# GAF domain-containing protein (Paenibacillus): side-chain changes across a 76-residue minibinder

The target is a GAF domain-containing protein from Paenibacillus.

Target sequence: MESVKADILKEIEQLRQETASDFAGLGWVDPSVRRVAWRFALGSISSRTLNMTQRPNAGLSGAAIRSGRPALLNPSQSDAARLREAEPVMLAESLQGAAVLPLFTTGDIKGVLLLGRRSGSFYTKEELEHAFSQVERLAGRMLQLQVMQLGIS

Starting minibinder: MSLEEIYEELVRELSDPELRRLARRFFEAIERARDRGEDLNDVYYAFVQWLSDSGIKDGEKLFNFIQKFMDRIEEQ

Every structure and every binding effect described here was computed, not measured in a lab.

## Helix 3 against Arg48 and Met52

The first variant carried one change, Tyr44→Asp. Its predicted affinity was far lower than that of the starting design, which stayed the working design. Tyr44 sits on the binder's helix 3, where its ring lay against the target's Arg48 and Met52. With Asp there, the model no longer placed the residue reliably, so there were no new contacts to compare. A likely reason is the lost aromatic surface: Asp could in principle attract Arg48, but it is small and charged, and offers little to a greasy methionine.

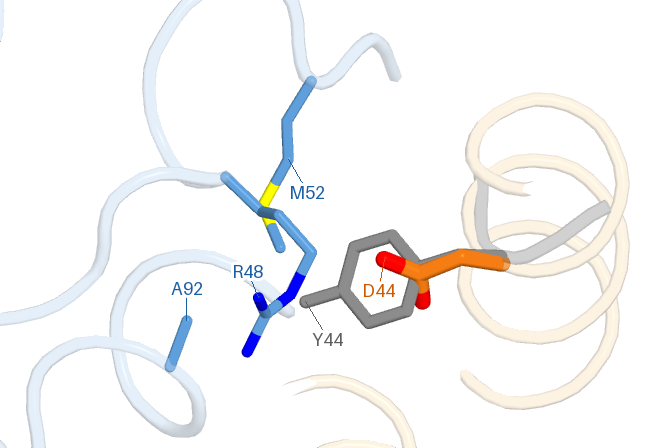
Tyr44→Asp laid onto the earlier design's pose, near the target's Arg48, Met52 and Ala92, with the old side chain in gray, the new one in orange and the target's residues in blue. These views use one predicted model apiece and draw its polar contacts as dashes; the text follows the consensus of the predictions, so the two can differ.

The next variant combined Tyr44→Glu with Ser52→Trp, also on helix 3. It scored far below the working design, which was kept. Before the changes, Tyr44 covered the target's Arg48 and Met52, while Ser52 rested on the target's Ala86 and Pro88. Neither replacement was placed with any confidence. Glu again swapped an aromatic ring for a charge, and Trp is much bulkier than Ser, so either change could have hurt. The pair cannot be separated.

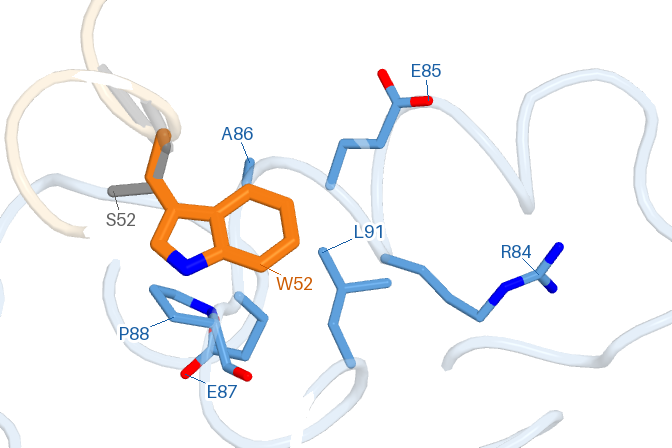
Ser52→Trp laid onto the earlier design's pose, near the target's Arg84, Glu85, Ala86, Glu87, Pro88 and Leu91.

## Helix 4 near Ser47 and Arg48

Next came Asp58→Glu, in the loop before the binder's helix 4, together with Glu74→Gln, on that helix. Predicted affinity was again far lower, and the working design did not change. Asp58 had made only marginal contact with the target's Glu85. Glu74 did much more, with a hydrogen bond to the target's Ser47 and a salt bridge to its Arg48. The model gave no dependable position for either new residue. Gln is close to Glu in size but has no charge, so the lost attraction to Arg48 is a plausible cause, though Asp58→Glu may have contributed.

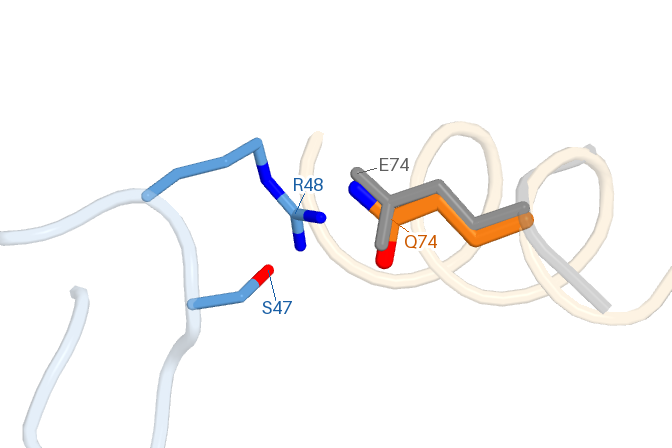
Glu74→Gln laid onto the earlier design's pose, near the target's Ser47 and Arg48.

The following variant paired Tyr45→Met on helix 3 with Glu74→Asn on helix 4. It, too, ended up far below the working design and was dropped. Tyr45 had hydrogen-bonded to the backbone of the target's Arg48 and Leu50 and lain against the side chains of Arg48 and Met52. Glu74 had held its bonds to Ser47 and Arg48. Neither new residue had a trustworthy placement. Met cannot make the side-chain hydrogen bonds Tyr made, and Asn has no charge for Arg48, so both changes are suspects.

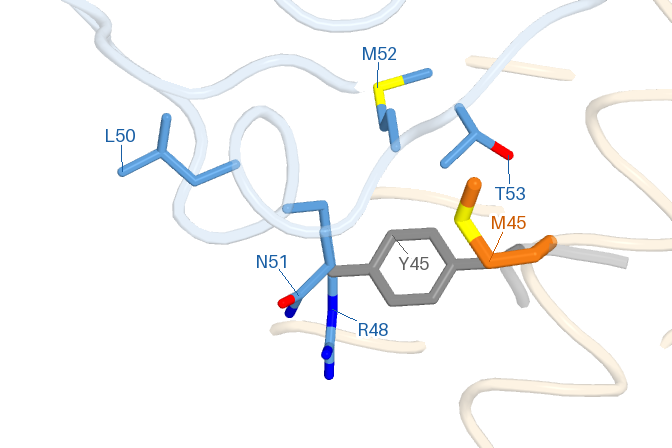
Tyr45→Met near the target's Arg48, Leu50, Asn51, Met52 and Thr53.

## Helix 3 beside Arg35 and Arg55

Two helix 3 residues changed in the next variant, Tyr44→Trp and Asp53→Tyr. Its predicted affinity was lower, though not drastically so, and the working design stayed in place. Trp44 still covered the target's Arg48 and Met52, as Tyr44 had. At position 53, Asp had formed a salt bridge with the target's Arg55, whereas Tyr only lay against it. Elsewhere, the binder's Gln67 gained a hydrogen bond to Arg48 and its Met70 lost contact with that same arginine. The missing charge opposite Arg55 may explain the drop, but a poorer fit of the larger Trp cannot be excluded.

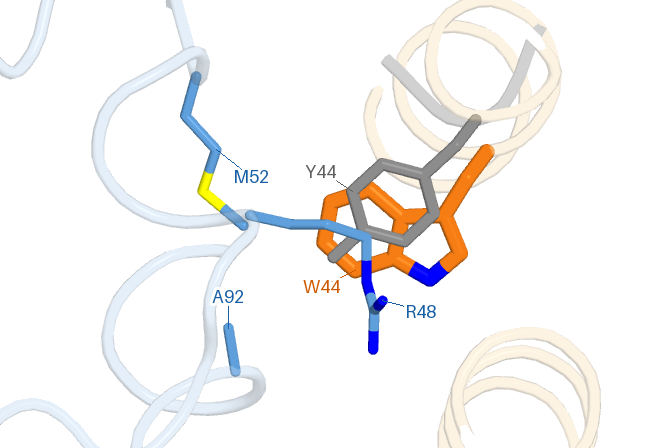
Tyr44→Trp near the target's Arg48, Met52 and Ala92.

Gln49→Glu and Asp53→Glu were then made together, one helical turn apart. This variant had higher predicted affinity and became the working design, so both changes were carried forward. Gln49 had hydrogen-bonded to the target's Arg35; Glu49 formed a salt bridge with it. At position 53, Glu kept the salt bridge to Arg55 that Asp had made. The likely gain is the added negative charge facing Arg35, although the longer side chain at 53 may also have helped.

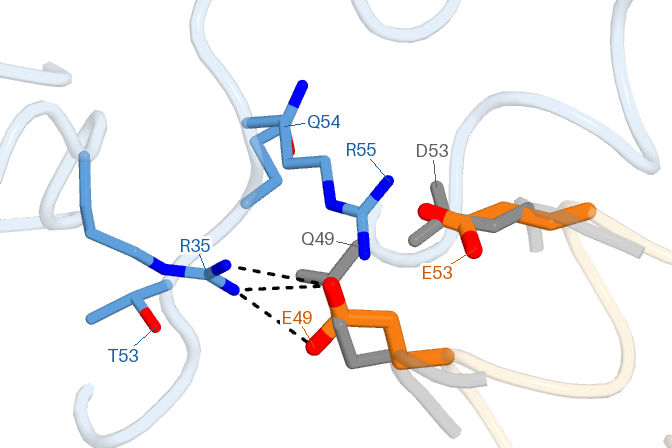
Gln49→Glu and Asp53→Glu near the target's Arg35, Thr53, Gln54 and Arg55.

## The surface around Ala86 and Pro88

The next variant joined Glu18→Arg, on the binder's helix 2, to Ser52→Ala on helix 3. Predicted affinity rose again, and both changes entered the working design. Residue 18 had no lasting contact with the target before or after. Ala52 rested on the target's Ala86 and Pro88 just as Ser52 had, while the neighboring Val48 lost its contact with Pro88. A small nonpolar residue suits a nonpolar surface, which may be part of the answer, but the contacts do not account for the gain, and Glu18→Arg may share in it.

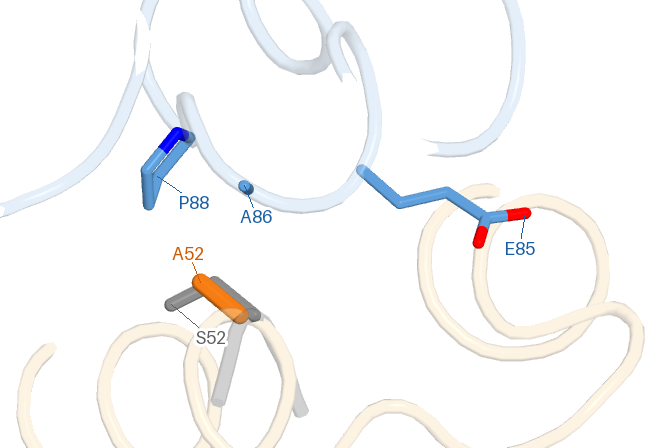
Ser52→Ala near the target's Glu85, Ala86 and Pro88.

Then Glu74→Leu was tested alone. The variant scored below the working design, which kept its Glu. Glu74 had been hydrogen-bonded to the target's Ser47 and salt-bridged to its Arg48; Leu74 was left with only a slight touch on Arg48. Here no second change clouds the reading: an uncharged, greasy side chain could not replace the polar contacts, which probably explains the loss.

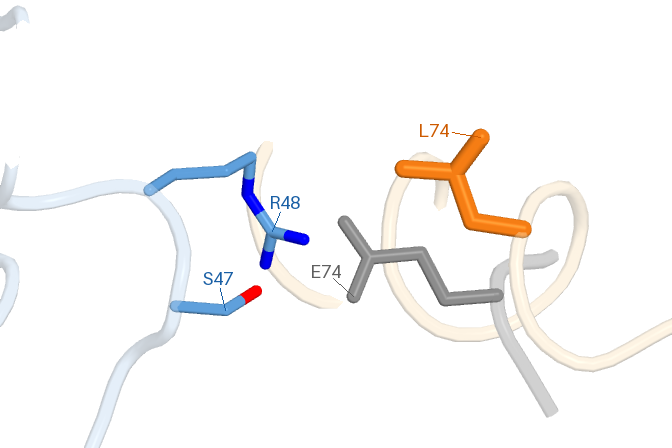
Glu74→Leu near the target's Ser47 and Arg48.

Tyr44→Asp returned in the next variant, this time with Ala52→Leu. Predicted affinity was far lower and the working design stood. Tyr44 had been covering the target's Arg48 and Met52, and Ala52 had been resting on Ala86 and Pro88, but the model was unsure where either replacement belonged. Since Tyr44→Asp alone had already been very costly in the starting design, it may account for much of this result, which leaves the effect of Leu52 open.

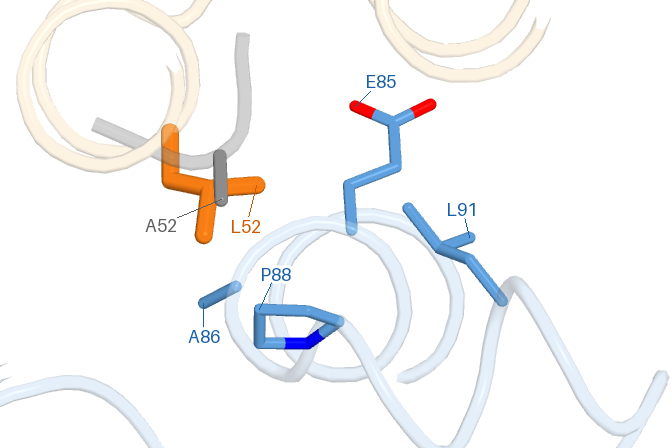
Ala52→Leu near the target's Glu85, Ala86, Pro88 and Leu91.

Ile30→Ala on helix 2 came next, together with Glu49→Asp on helix 3. The predicted affinity of this variant was higher, and it became the working design with both changes. Residue 30 made no stable contact with the target in either form. Asp49 kept the salt bridge to the target's Arg35 despite its shorter side chain, and Val48 recovered its contact with Pro88. That recovery may have helped, but the contacts do not show which of the two changes mattered.

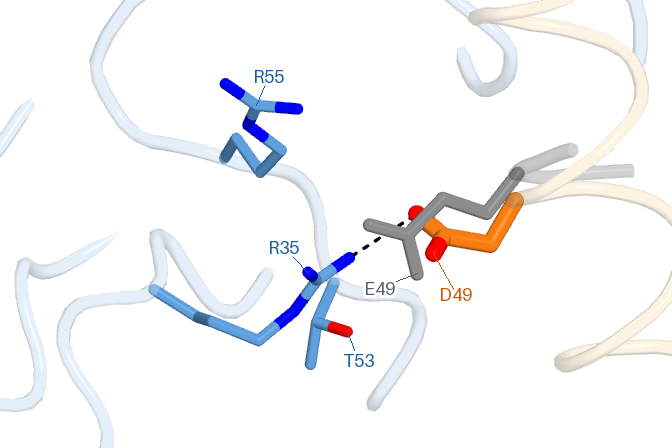
Glu49→Asp near the target's Arg35, Thr53 and Arg55.

## The loop from Arg48 to Thr53

A single change followed at position 45, Tyr45→Asn. This variant scored above the working design and replaced it. Tyr45 had hydrogen-bonded to the backbone of the target's Arg48 and lain on Arg48 and Met52. Asn45 instead used its side chain to hydrogen-bond to the backbone of Asn51 and Thr53, and touched Met52 and Thr53.

The surroundings shifted as well. The binder's Asn41 gained hydrogen bonds to the side chain of Arg48 and the backbone of Asn51, and Phe63 reached Met52. In exchange, the backbone of Gly59 lost its hydrogen bond to Glu85, and Gln67 lost one to Ser46 through its side chain and one to Arg48 through its backbone. A small polar side chain probably suits the exposed backbone of this loop better than a large ring.

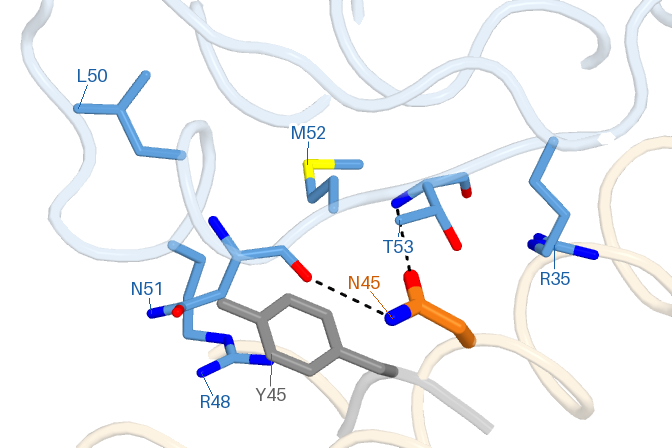
Tyr45→Asn near the target's Arg35, Arg48, Leu50, Asn51, Met52 and Thr53.

## Gln67 and Asn41 around Arg48

Gln67→Asn, on helix 4, was made alone. Predicted affinity was lower, so Gln67 remained. Both residues lay against the target's Arg48, and the binder's Asp71 even gained a salt bridge to that arginine. The contacts therefore do not explain the drop, though Asn's shorter side chain may fill the space less well.

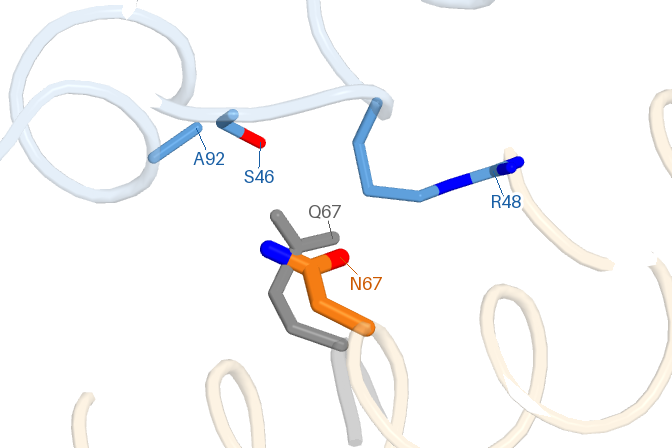
Gln67→Asn near the target's Ser46, Arg48 and Ala92.

Gly59→Ala, at the start of helix 4, was then combined with Gln67→Met. The variant fell far below the working design and was set aside. Ala59 made fuller contact with the target's Glu85 than Gly59 had, and Met67 touched Ala92 as well as Arg48. Yet Asn41 lost its hydrogen bond to the backbone of Asn51, Asn45 its contact with Thr53, and Phe63 its contact with Met52. The added contacts perhaps came at the expense of the loop, but either change could be responsible.

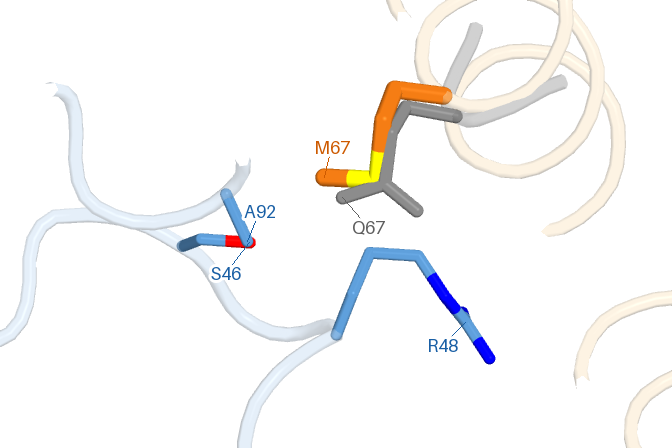
Gln67→Met near the target's Ser46, Arg48 and Ala92.

Asn41→Tyr, on helix 3, was another lone change. It gave far lower predicted affinity, and Asn41 was retained. Asn41 had hydrogen-bonded to the target's Arg48 and to the backbone of Asn51. Tyr41 kept the first bond and lay on both residues, but lost the second. Phe63 also let go of Met52, and Gln67 of Arg48. Tyr is much larger than Asn, so crowding is a reasonable guess.

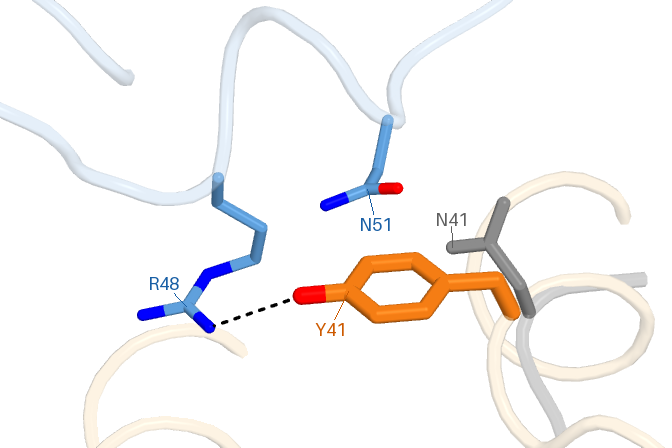
Asn41→Tyr near the target's Arg48 and Asn51.

With Gln67→Trp, also alone, predicted affinity was again far below that of the working design, which did not change. Trp67 touched more of the target than Gln67 had, reaching Ser46, Met52 and Ala92 as well as Arg48. Meanwhile, both Asn41 and Asn45 lost their hydrogen bonds to the backbone of Asn51, and Tyr44 lost Met52. The bulky ring seems to have cost more than its own contacts returned.

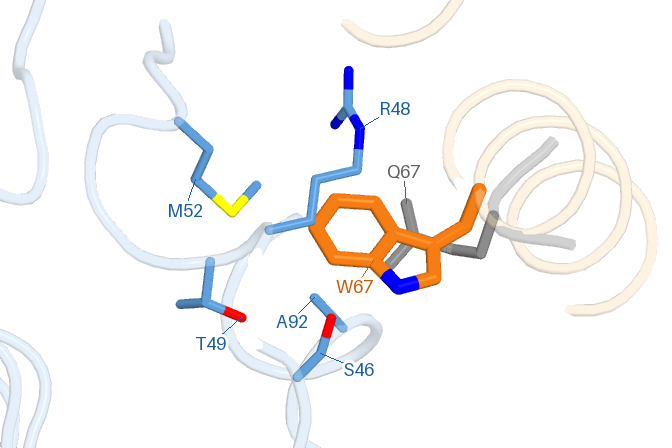
Gln67→Trp near the target's Ser46, Arg48, Thr49, Met52 and Ala92.

Tyr44→Leu and Ala52→Leu, both on helix 3, were made together. This variant, too, had far lower predicted affinity and was not adopted. Leu44 scarcely reached Arg48 and no longer covered Met52, while Leu52 still rested on Ala86 and Pro88. Asn45 gained a hydrogen bond to Thr53, but Asn41 lost its bond to the backbone of Asn51 and Phe63 its contact with Met52. Losing the aromatic ring at 44 is the likelier cause, though Leu52 is not cleared.

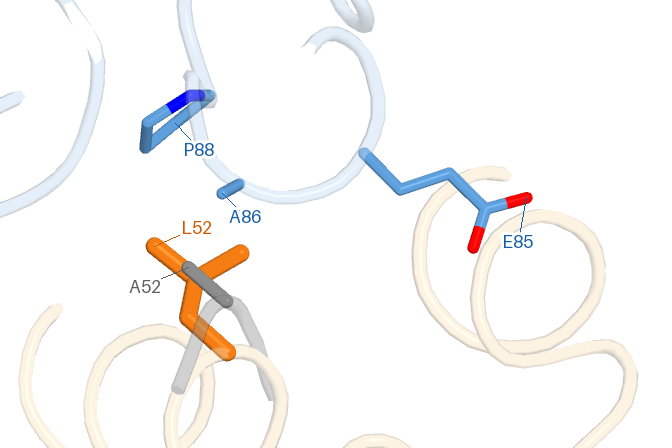
Ala52→Leu near the target's Glu85, Ala86 and Pro88.

The best design overall was therefore the one that gained Tyr45→Asn. Against the start it carried Glu18→Arg, Ile30→Ala, Tyr45→Asn, Gln49→Asp, Ser52→Ala and Asp53→Glu, and its predicted affinity was far higher.

Final minibinder: MSLEEIYEELVRELSDPRLRRLARRFFEAAERARDRGEDLNDVYNAFVDWLAESGIKDGEKLFNFIQKFMDRIEEQ

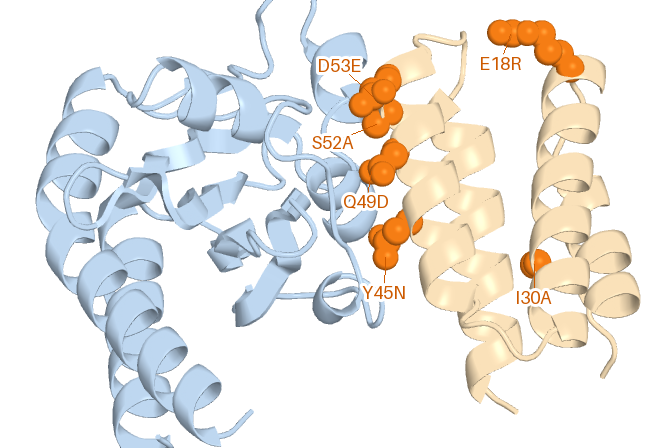
The whole final complex, with the target in pale blue, the binder in pale orange and the side chains that differ from the start as orange spheres.

## What this target wants from a binder

The predictions favor acidic side chains opposite the target's arginines. Position 74 is the clearest case: Glu pairs with Arg48, Leu alone lowered predicted affinity, and Gln and Asn did badly in company with other changes. Asp49 facing Arg35 and Glu53 facing Arg55 fit the same pattern, though changes there were always paired with others.

Position 44 favors Tyr over Arg48 and Met52. Asp was very costly by itself, Glu and Leu failed in pairs, and Trp did less badly, also in a pair. Around the Arg48 to Thr53 loop, the predictions favor Asn at 41 and 45, where modest polar side chains can reach the backbone. Position 67 favors Gln: shortening it to Asn lowered predicted affinity, and the bulk of Trp lowered it much further.

Near Ala86 and Pro88, small Ala52 is the best-supported choice, but Trp and Leu were only tried beside changes to Tyr44, so their own cost is unknown. Val48, Glu60, Phe63 and Met70 also line the final interface but were never varied. The main things to avoid are removing the charge at 74, losing the ring at 44, and adding bulk at 41 or 67, even when it brings new contacts.